Redesigning a nanobody against a Stomatobaculum thioredoxin family protein

The target was a thioredoxin family protein from Stomatobaculum: MTVEIKQYGAETCAPCVAIRRKLEEWQQAHPTVIYRYLPIEDHQEEAAQKGILSVPTVIAVIDGTEVAREAGYFSLDKMLTRLERYMKMAGEAES

The starting nanobody, numbered sequentially rather than by an antibody scheme: QVQLVESGGGLVQAGGSLRLSCAASGSTVSINNNGWYRQAPGKQRELVAAISSSGRTKYADSVKGRFTISRDNAKNTVYLQMNSLKPGDTAVYYCNLWSRLSSGYYMYWGQGTQVTVSS

A model of the two together, with the target as the first chain:
Amino acid sequence: MTVEIKQYGAETCAPCVAIRRKLEEWQQAHPTVIYRYLPIEDHQEEAAQKGILSVPTVIAVIDGTEVAREAGYFSLDKMLTRLERYMKMAGEAES
Amino acid sequence: QVQLVESGGGLVQAGGSLRLSCAASGSTVSINNNGWYRQAPGKQRELVAAISSSGRTKYADSVKGRFTISRDNAKNTVYLQMNSLKPGDTAVYYCNLWSRLSSGYYMYWGQGTQVTVSS
């Protein structure tokens, strides 16, 4: 099972910095999860093609499938809690 | 609110030129990153040209040397100069831009303008 969190951000975006700090800390506790920070300055085409309309936007991907997307006003903690439950249930099914 | 209006599309013979414009209007707008995209029937939308807030440009390989993106910050307008047009350039052309507002950093799309290149 491959878990990836993609965060789209920008250089002059304070909420993006805050979300990035939380995700970097969370990822340290979940070292098998791939975290990618994607500044729109360097990822304009990818953001456009994926329908990213604002930053910060956080996308969770499991085995190549997008399973969650949050933008604007959202609870990162709730999003990560749901992802942790998904990973635990999927890990139990595999074992 | 930001509104984008594309103009300058139309029918042109192969070898001809068109200049597309994308004018931004609305609240105080900080135009940062801009792009021109195109979508032909049955195909995915593809990047044509992009210009960063610092003025760096990027082009699709298929248009390098023929198309030029530029920006006029005083008019809040982004341009796409299209030279040596080919039938394969036929598509709806869309502009987008990223703008920083007090509430966040947002991307806006225009409605699109048709470019048709006849052989």
């Amino acid at each position: 099972m491959t878990v990836e969190i993609k965060q789209y951000g920008a250089e002059t975006c304070a909420p993006c910095v805050a979300i990035r700090r939380k995700l970097e800390e969370w990822q340290q506790a979940h070292p098998t999860v791939i975290y990618r920070y994607l500044p729109i300055e360097d990822h304009q085409e990818e953001a456009a093609q994926k329908g990213i309309l604002s930053v910060p936007t956080v996308i969770a991907v499991i085995d190549g499938t997008e399973v969650a997307r949050e933008a604007g006003y959202f609870s990162l903690d709730k999003m990560l809690t749901r992802l942790e439950r998904y990973m635990k249930m999927a890990g139990e099914a595999e074992s | 609110q930001v509104q984008l209006v594309e103009s300058g599309g139309g029918l042109v013979q192969a070898g001809g030129s068109l200049r597309l414009s994308c004018a931004a209007s609305g609240s105080t707008v900080s135009i940062n990153n801009n792009g021109w995209y195109r979508q032909a029937p049955g195909k995915q939308r593809e990047l044509v040209a992009a210009i960063s807030s610092s003025g760096r440009t990027k082009y699709a390989d298929s248009v390098k040397g023929r198309f030029t993106i530029s920006r006029d910050n005083a008019k809040n307008t982004v341009y796409l100069q299209m030279n040596s047009l080919k039938p394969g350039d036929t598509a709806v052309y869309y502009c987008n831009l990223w703008s920083r507002l007090s509430s966040g950093y947002y991307m806006y799309w225009g409605q699109g303008t048709q470019v048709t290149v006849s052989s």

All structures and binding effects described here were computed, not measured.

The first candidate changed the nanobody's asparagine 33 to isoleucine, arginine 100 to serine and serine 102 to glycine. Asn33 had rested against target Gln44, Arg100 had hydrogen-bonded to target Thr12, and Ser102 had no stable partner. The candidate scored below the starting design. Its position on the target was uncertain, so no single change could be blamed.

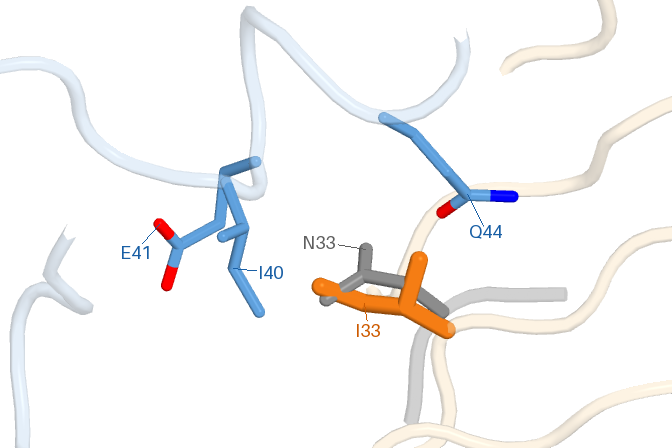
Asparagine 33 to isoleucine near target Ile40, Glu41 and Gln44, with the old side chain gray, the new one orange and the target blue. Dashes in these pictures mark polar contacts in a single prediction; only those that persist from model to model count as bonds in the text.

The second changed asparagine 33 to serine, glycine 35 to arginine, isoleucine 51 to tryptophan and serine 52 to threonine. All four sat by target Gln44, though only Asn33 made substantial contact. Computed binding fell sharply, and no reliable complex emerged. Arginine and tryptophan may have been too bulky for these spots.

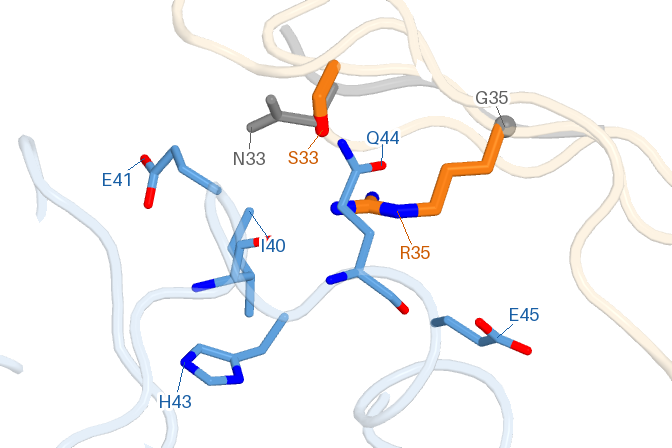
Asparagine 33 to serine and glycine 35 to arginine, overlaid on the earlier pose near target Ile40 through Glu45.

Next came asparagine 96 to leucine and tyrosine 106 to glutamine, both in the CDR3 loop. Asn96 had grazed target Ala48, while Tyr106 lay against target Ser54. The pair was expected to reduce affinity greatly. The binding geometry was unresolved, but losing the ring's broad contact surface was one possible cause.

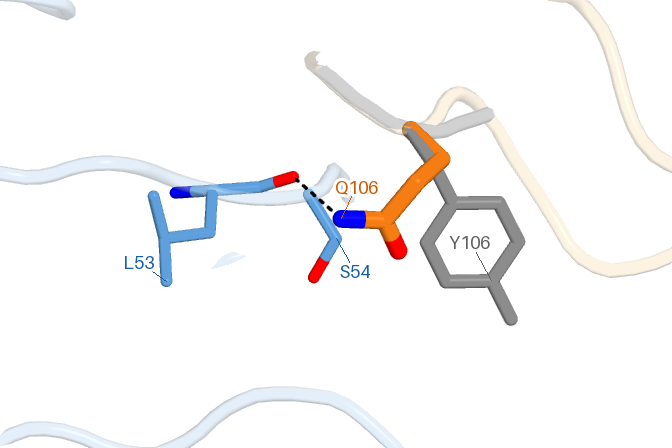
Tyrosine 106 to glutamine beside target Leu53 and Ser54.

The fourth candidate changed threonine 57 to leucine in CDR2 and glycine 104 to isoleucine in CDR3. Neither old residue had a lasting contact with the target. Computed binding went up, and this became the current lead. Leu57 still found no partner, but Ile104 settled against target Pro56, Gly72 and Tyr73, and the nanobody's Ser103 reached target Pro15. Covering that largely nonpolar patch probably explained the gain.

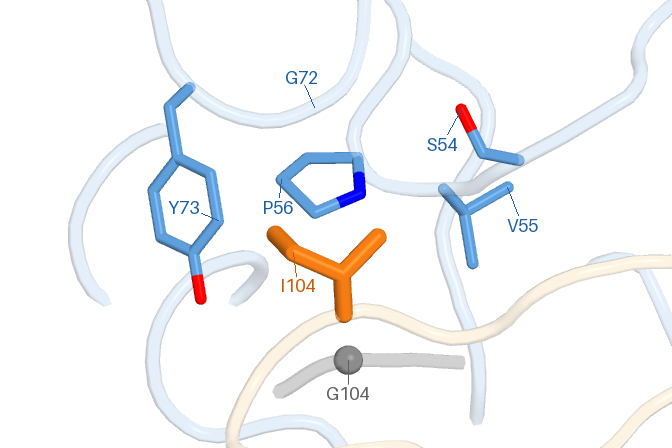
Glycine 104 to isoleucine among target Ser54, Val55, Pro56, Gly72 and Tyr73.

Alanine 50 to proline was then paired with tyrosine 105 to glycine. Ala50 had only brushed target Gln44. Tyr105 had touched target Thr12, Cys13 and Val55, hydrogen-bonding to Thr12 and pairing backbones with Val55. This candidate scored far below the current lead and could not be placed with confidence. Glycine may have loosened the paired backbone, or proline may have distorted the nanobody's own strand.

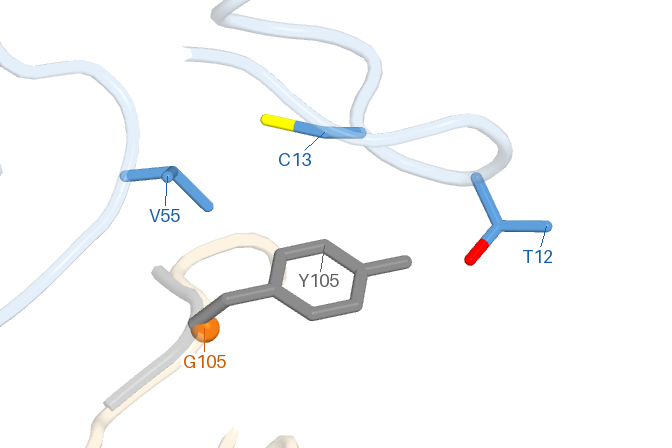
Tyrosine 105 to glycine near target Thr12, Cys13 and Val55.

The sixth candidate combined alanine 50 to lysine, tryptophan 98 to valine and tyrosine 105 to phenylalanine. Besides the two sites just tested, this altered Trp98, which spanned target Ile40 and Ile52 through Val55. Computed binding dropped steeply, again without a trustworthy arrangement. Valine could hardly cover the same hydrophobic surface as tryptophan, making it a plausible but unproven culprit.

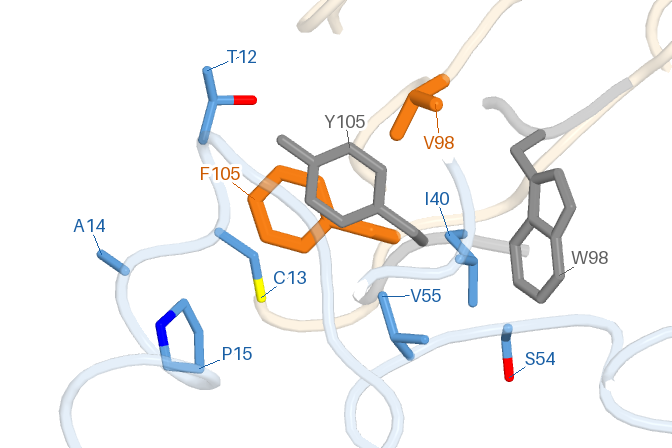
Tyrosine 105 to phenylalanine and tryptophan 98 to valine near target Thr12, Cys13, Ile40, Ser54 and Val55.

The seventh changed asparagine 33 to glutamine, arginine 56 to histidine and methionine 107 to leucine. In the current lead, Asn33 touched target Glu41, Arg56 formed salt bridges with target Glu11 and Asp42, and Met107 lay against target Leu53, their backbones hydrogen-bonded. The set was expected to reduce affinity substantially. Gln33 hydrogen-bonded to target Gln44 and Leu107 preserved methionine's contacts, but His56 lost hold of the target. Giving up the salt bridges may have been costly in this design.

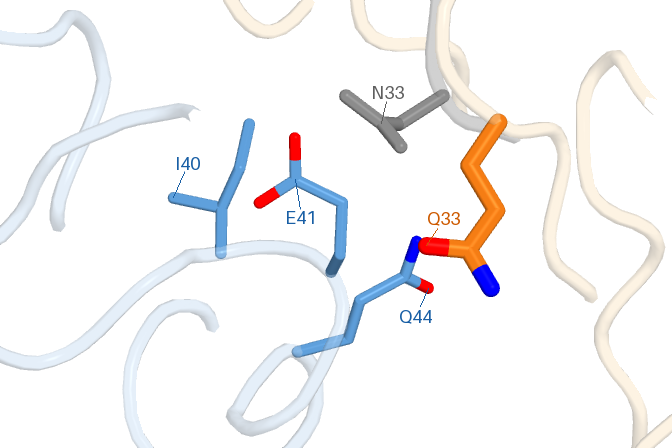
Asparagine 33 to glutamine beside target Ile40, Glu41 and Gln44.

Glycine 35 to lysine and serine 52 to threonine followed. Gly35 had skimmed target Gln44, and Ser52 had rested on target Glu41. The result scored far below the current lead, with no dependable pose. Long, charged side chains at 35 had now fared badly twice, suggesting limited room, although Thr52 accompanied both.

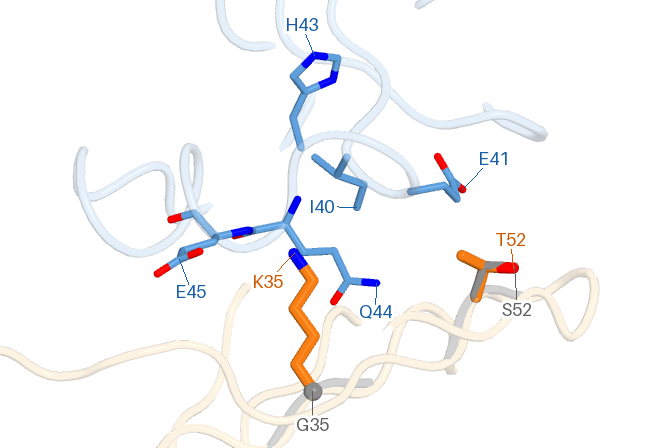
Glycine 35 to lysine and serine 52 to threonine, overlaid on the earlier pose near target Ile40 through Glu45.

The ninth candidate changed asparagine 33 to isoleucine and methionine 107 to alanine, at the contacts with target Glu41 and Leu53 respectively. It was expected to enhance affinity and became the current lead. Ile33 reached target Ile40, Glu41 and Gln44, probably benefiting from a nonpolar neighbor in Ile40. Ala107 kept both the contact and the backbone bond with target Leu53, so a long side chain seemed unnecessary. Ile33 had also been in the lower-scoring first candidate, a reminder that a change's companions matter.

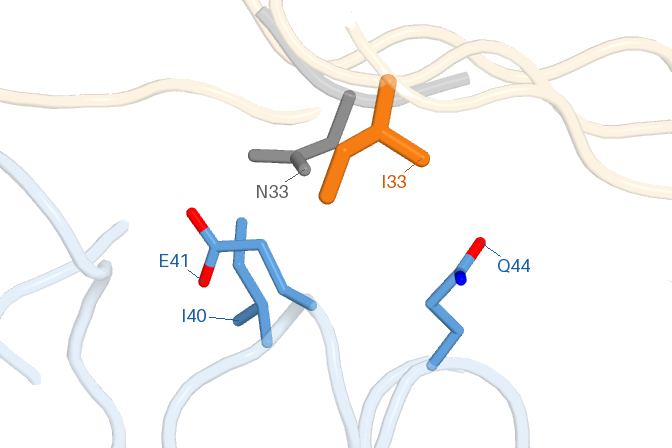
Asparagine 33 to isoleucine against target Ile40, Glu41 and Gln44.

Then came asparagine 32 to aspartate, serine 103 to alanine and tyrosine 106 to lysine. Asn32 had lightly touched target Thr12, Ser103 met target Pro15, and Tyr106 covered target Ser54. Computed binding went down a long way. Asp32 had no stable partner, and Ala103 and Lys106 made only glancing contacts, although the nanobody's Ile104 picked up target Pro56. As with glutamine earlier, losing the ring at 106 was a likely contributor.

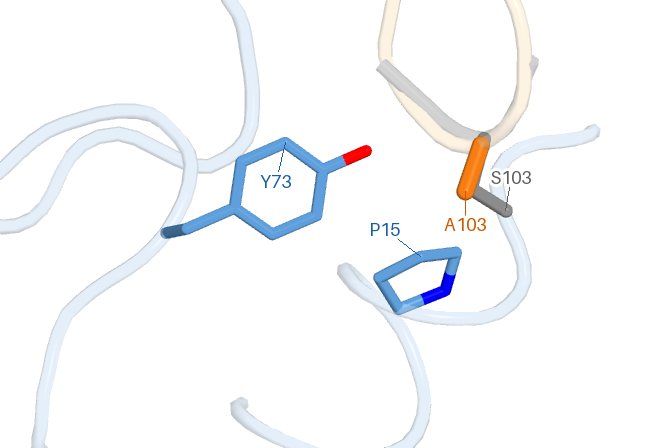
Serine 103 to alanine near target Pro15 and Tyr73.

The eleventh candidate changed lysine 58 to arginine, isoleucine 104 to valine and tyrosine 105 to isoleucine. Lys58 had grazed target Asp42, Ile104 lay on target Gly72 and Tyr73, and Tyr105 engaged target Ala10, Thr12, Cys13 and Val55. Computed binding held about level, and the changes were dropped. Val104 kept the same partners, while Ile105 retained only target Val55, backbone bond included. New hydrogen bonds, from Arg58 to target Gln44 and from Arg100 to target Thr12's backbone, may have compensated.

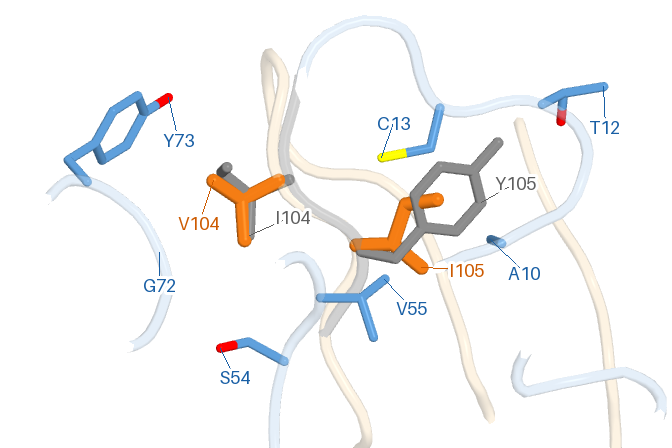
Tyrosine 105 to isoleucine and isoleucine 104 to valine near target Thr12, Val55, Gly72 and Tyr73.

The twelfth changed arginine 100 to lysine, serine 102 to aspartate, serine 103 to glycine and tyrosine 105 to lysine. Arg100 had no consistent partner in the current lead, Ser102 brushed target Tyr73, Ser103 touched target Pro15, and Tyr105 held the contacts just described. This candidate scored above the current lead and replaced it.

Lys100 hydrogen-bonded to target Thr12's backbone, and Asp102's backbone bonded to target Tyr73. Gly103 made only faint contact, but Ile104 took up target Pro15. Lys105 kept target Ala10, the Val55 backbone pairing and a hydrogen bond to Thr12, and added one to Glu11's backbone. Together these polar contacts apparently outweighed a lost bond between the nanobody's Tyr37 and target Gln44's backbone.

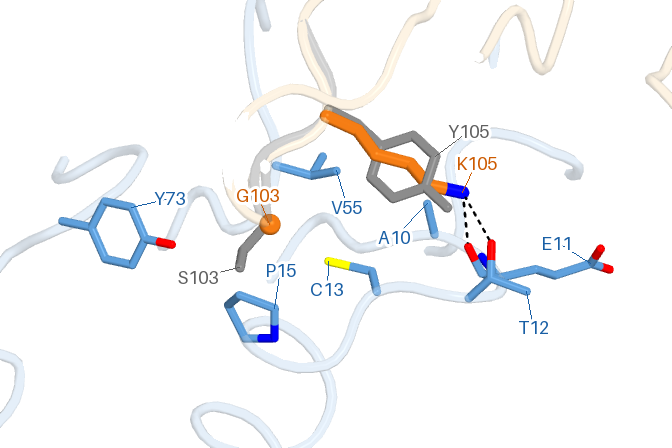
Tyrosine 105 to lysine and serine 103 to glycine near target Ala10, Glu11, Thr12, Pro15 and Val55.

Isoleucine 33 to phenylalanine, lysine 105 to arginine and alanine 107 to lysine came next. The old residues had met the target around Ile40, Thr12 and Leu53, respectively. The trio was expected to reduce affinity severely, and the complex could not be modelled reliably. Every replacement was larger, so crowding was a reasonable guess.

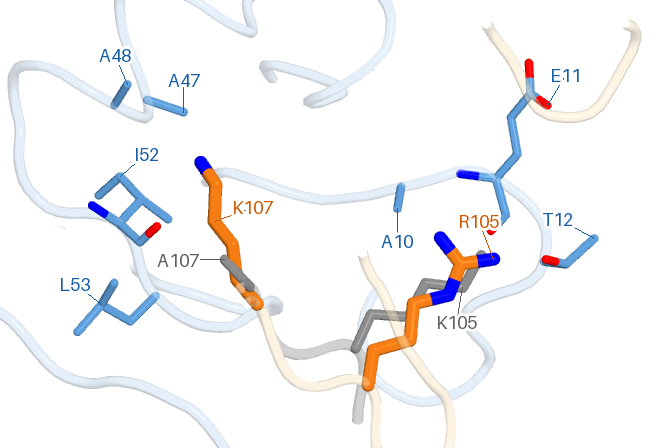
Lysine 105 to arginine and alanine 107 to lysine, overlaid on the earlier pose near target Glu11, Thr12, Ala48 and Leu53.

The fourteenth candidate changed lysine 105 to methionine and tyrosine 106 to phenylalanine. Lys105 had hydrogen-bonded to target Glu11 and Thr12, and Tyr106 leaned on target Ser54. Computed binding went down. Phe106 still met Ser54, and Met105 held target Ala10 and Val55 but lost the bonds to Glu11 and Thr12. That loss, or the missing hydroxyl at 106, may have contributed.

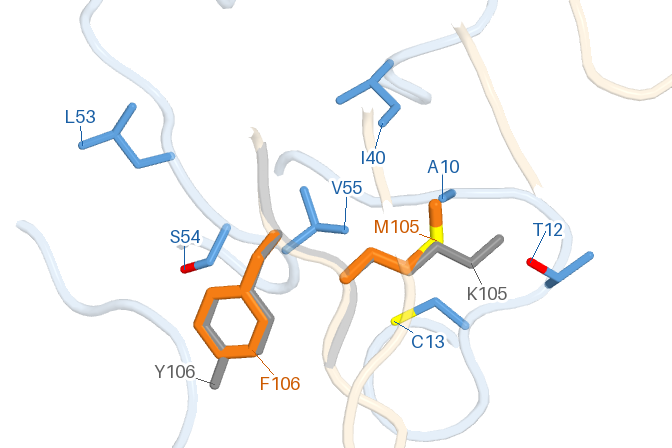
Lysine 105 to methionine and tyrosine 106 to phenylalanine near target Ala10, Thr12, Ser54 and Val55.

Another candidate changed arginine 56 to glycine, glycine 103 to lysine, lysine 105 to valine and tyrosine 106 to tryptophan. Arg56 by now had no firm contact, Gly103 skimmed target Cys13, Pro15 and Tyr73, and Lys105 and Tyr106 sat as before. It scored about even with the current lead, which was retained. Gly56 stayed unengaged, Lys103 took over target Pro15 from Ile104, and Trp106 covered target Ser54. Val105 shed the same hydrogen bonds as methionine had, so they appeared dispensable in this combination.

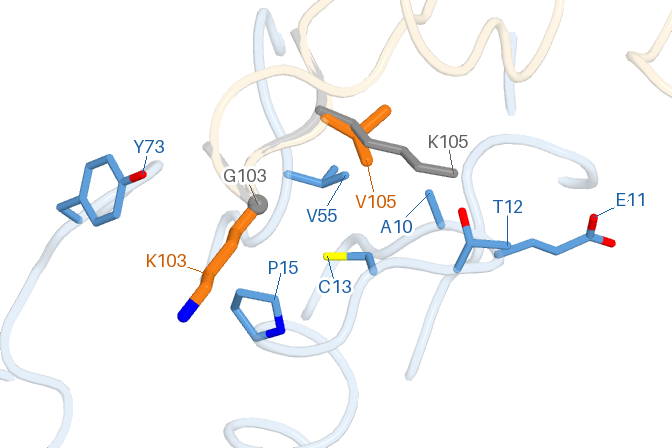
Lysine 105 to valine and glycine 103 to lysine near target Ala10, Thr12, Pro15, Val55 and Tyr73.

The sixteenth changed threonine 28 to serine, serine 52 to leucine and alanine 107 to valine. Thr28 and Ser52 had no persistent contact in the current lead, while Ala107 adjoined target Leu53. Computed binding rose, and all three changes were kept. Ser28 remained unengaged, Leu52 lay against target Glu41, and Val107 preserved the Leu53 contact and backbone bond. Added nonpolar surface at 52 or 107 was the likely source of the gain.

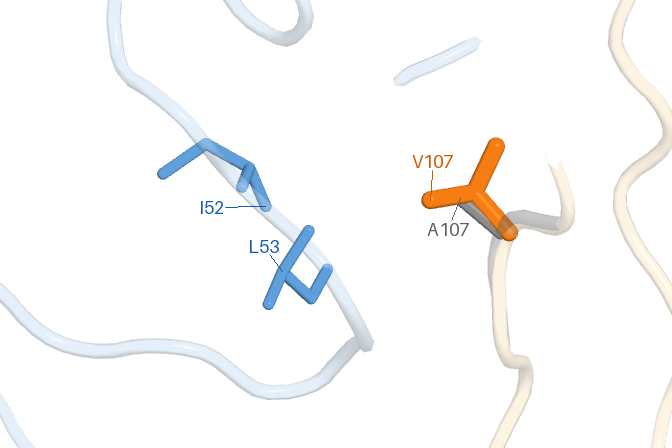
Alanine 107 to valine beside target Ile52 and Leu53.

That candidate was the best overall, scoring far above the start with a confidently predicted interface: QVQLVESGGGLVQAGGSLRLSCAASGSSVSININGWYRQAPGKQRELVAAILSSGRLKYADSVKGRFTISRDNAKNTVYLQMNSLKPGDTAVYYCNLWSKLDGIKYVYWGQGTQVTVSS

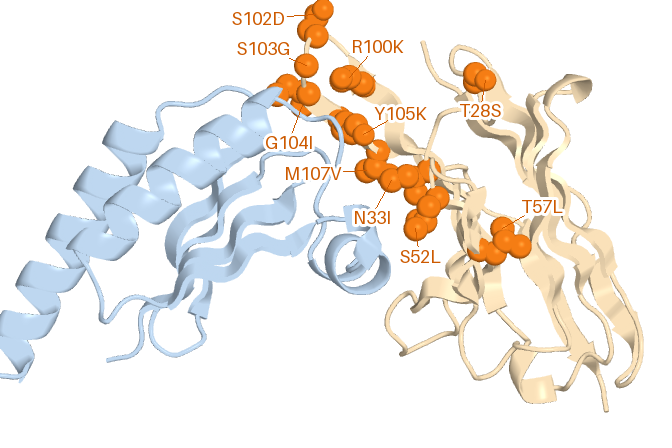
The final complex, with the target pale blue, the nanobody pale orange and side chains that differ from the start as orange spheres.

For this target, the predictions favored a CDR3 that paired backbones with target Leu53 and Val55 through nanobody positions 107 and 105. Around that pairing they favored tryptophan at 98 over target Ile40 and Ile52 through Val55, a branched hydrophobic residue at 104 against target Gly72 and Tyr73, an aromatic ring at 106 over target Ser54, and compact alanine or valine at 107. Position 105 tolerated several side chains, with lysines there and at 100 supplying hydrogen bonds around target Thr12. Elsewhere, the best design placed Ile33 and Leu52 by target Glu41, while its framework residues Tyr37, Arg45, Leu47 and Trp109 met the target helix from Gln44 to Gln49.

The predictions disfavored long, charged side chains at nanobody positions 35 and 107, proline or lysine at 50, glycine at 105, and loss of the rings at 98 or 106. Because every candidate combined changes, these preferences remained inferences rather than isolated effects.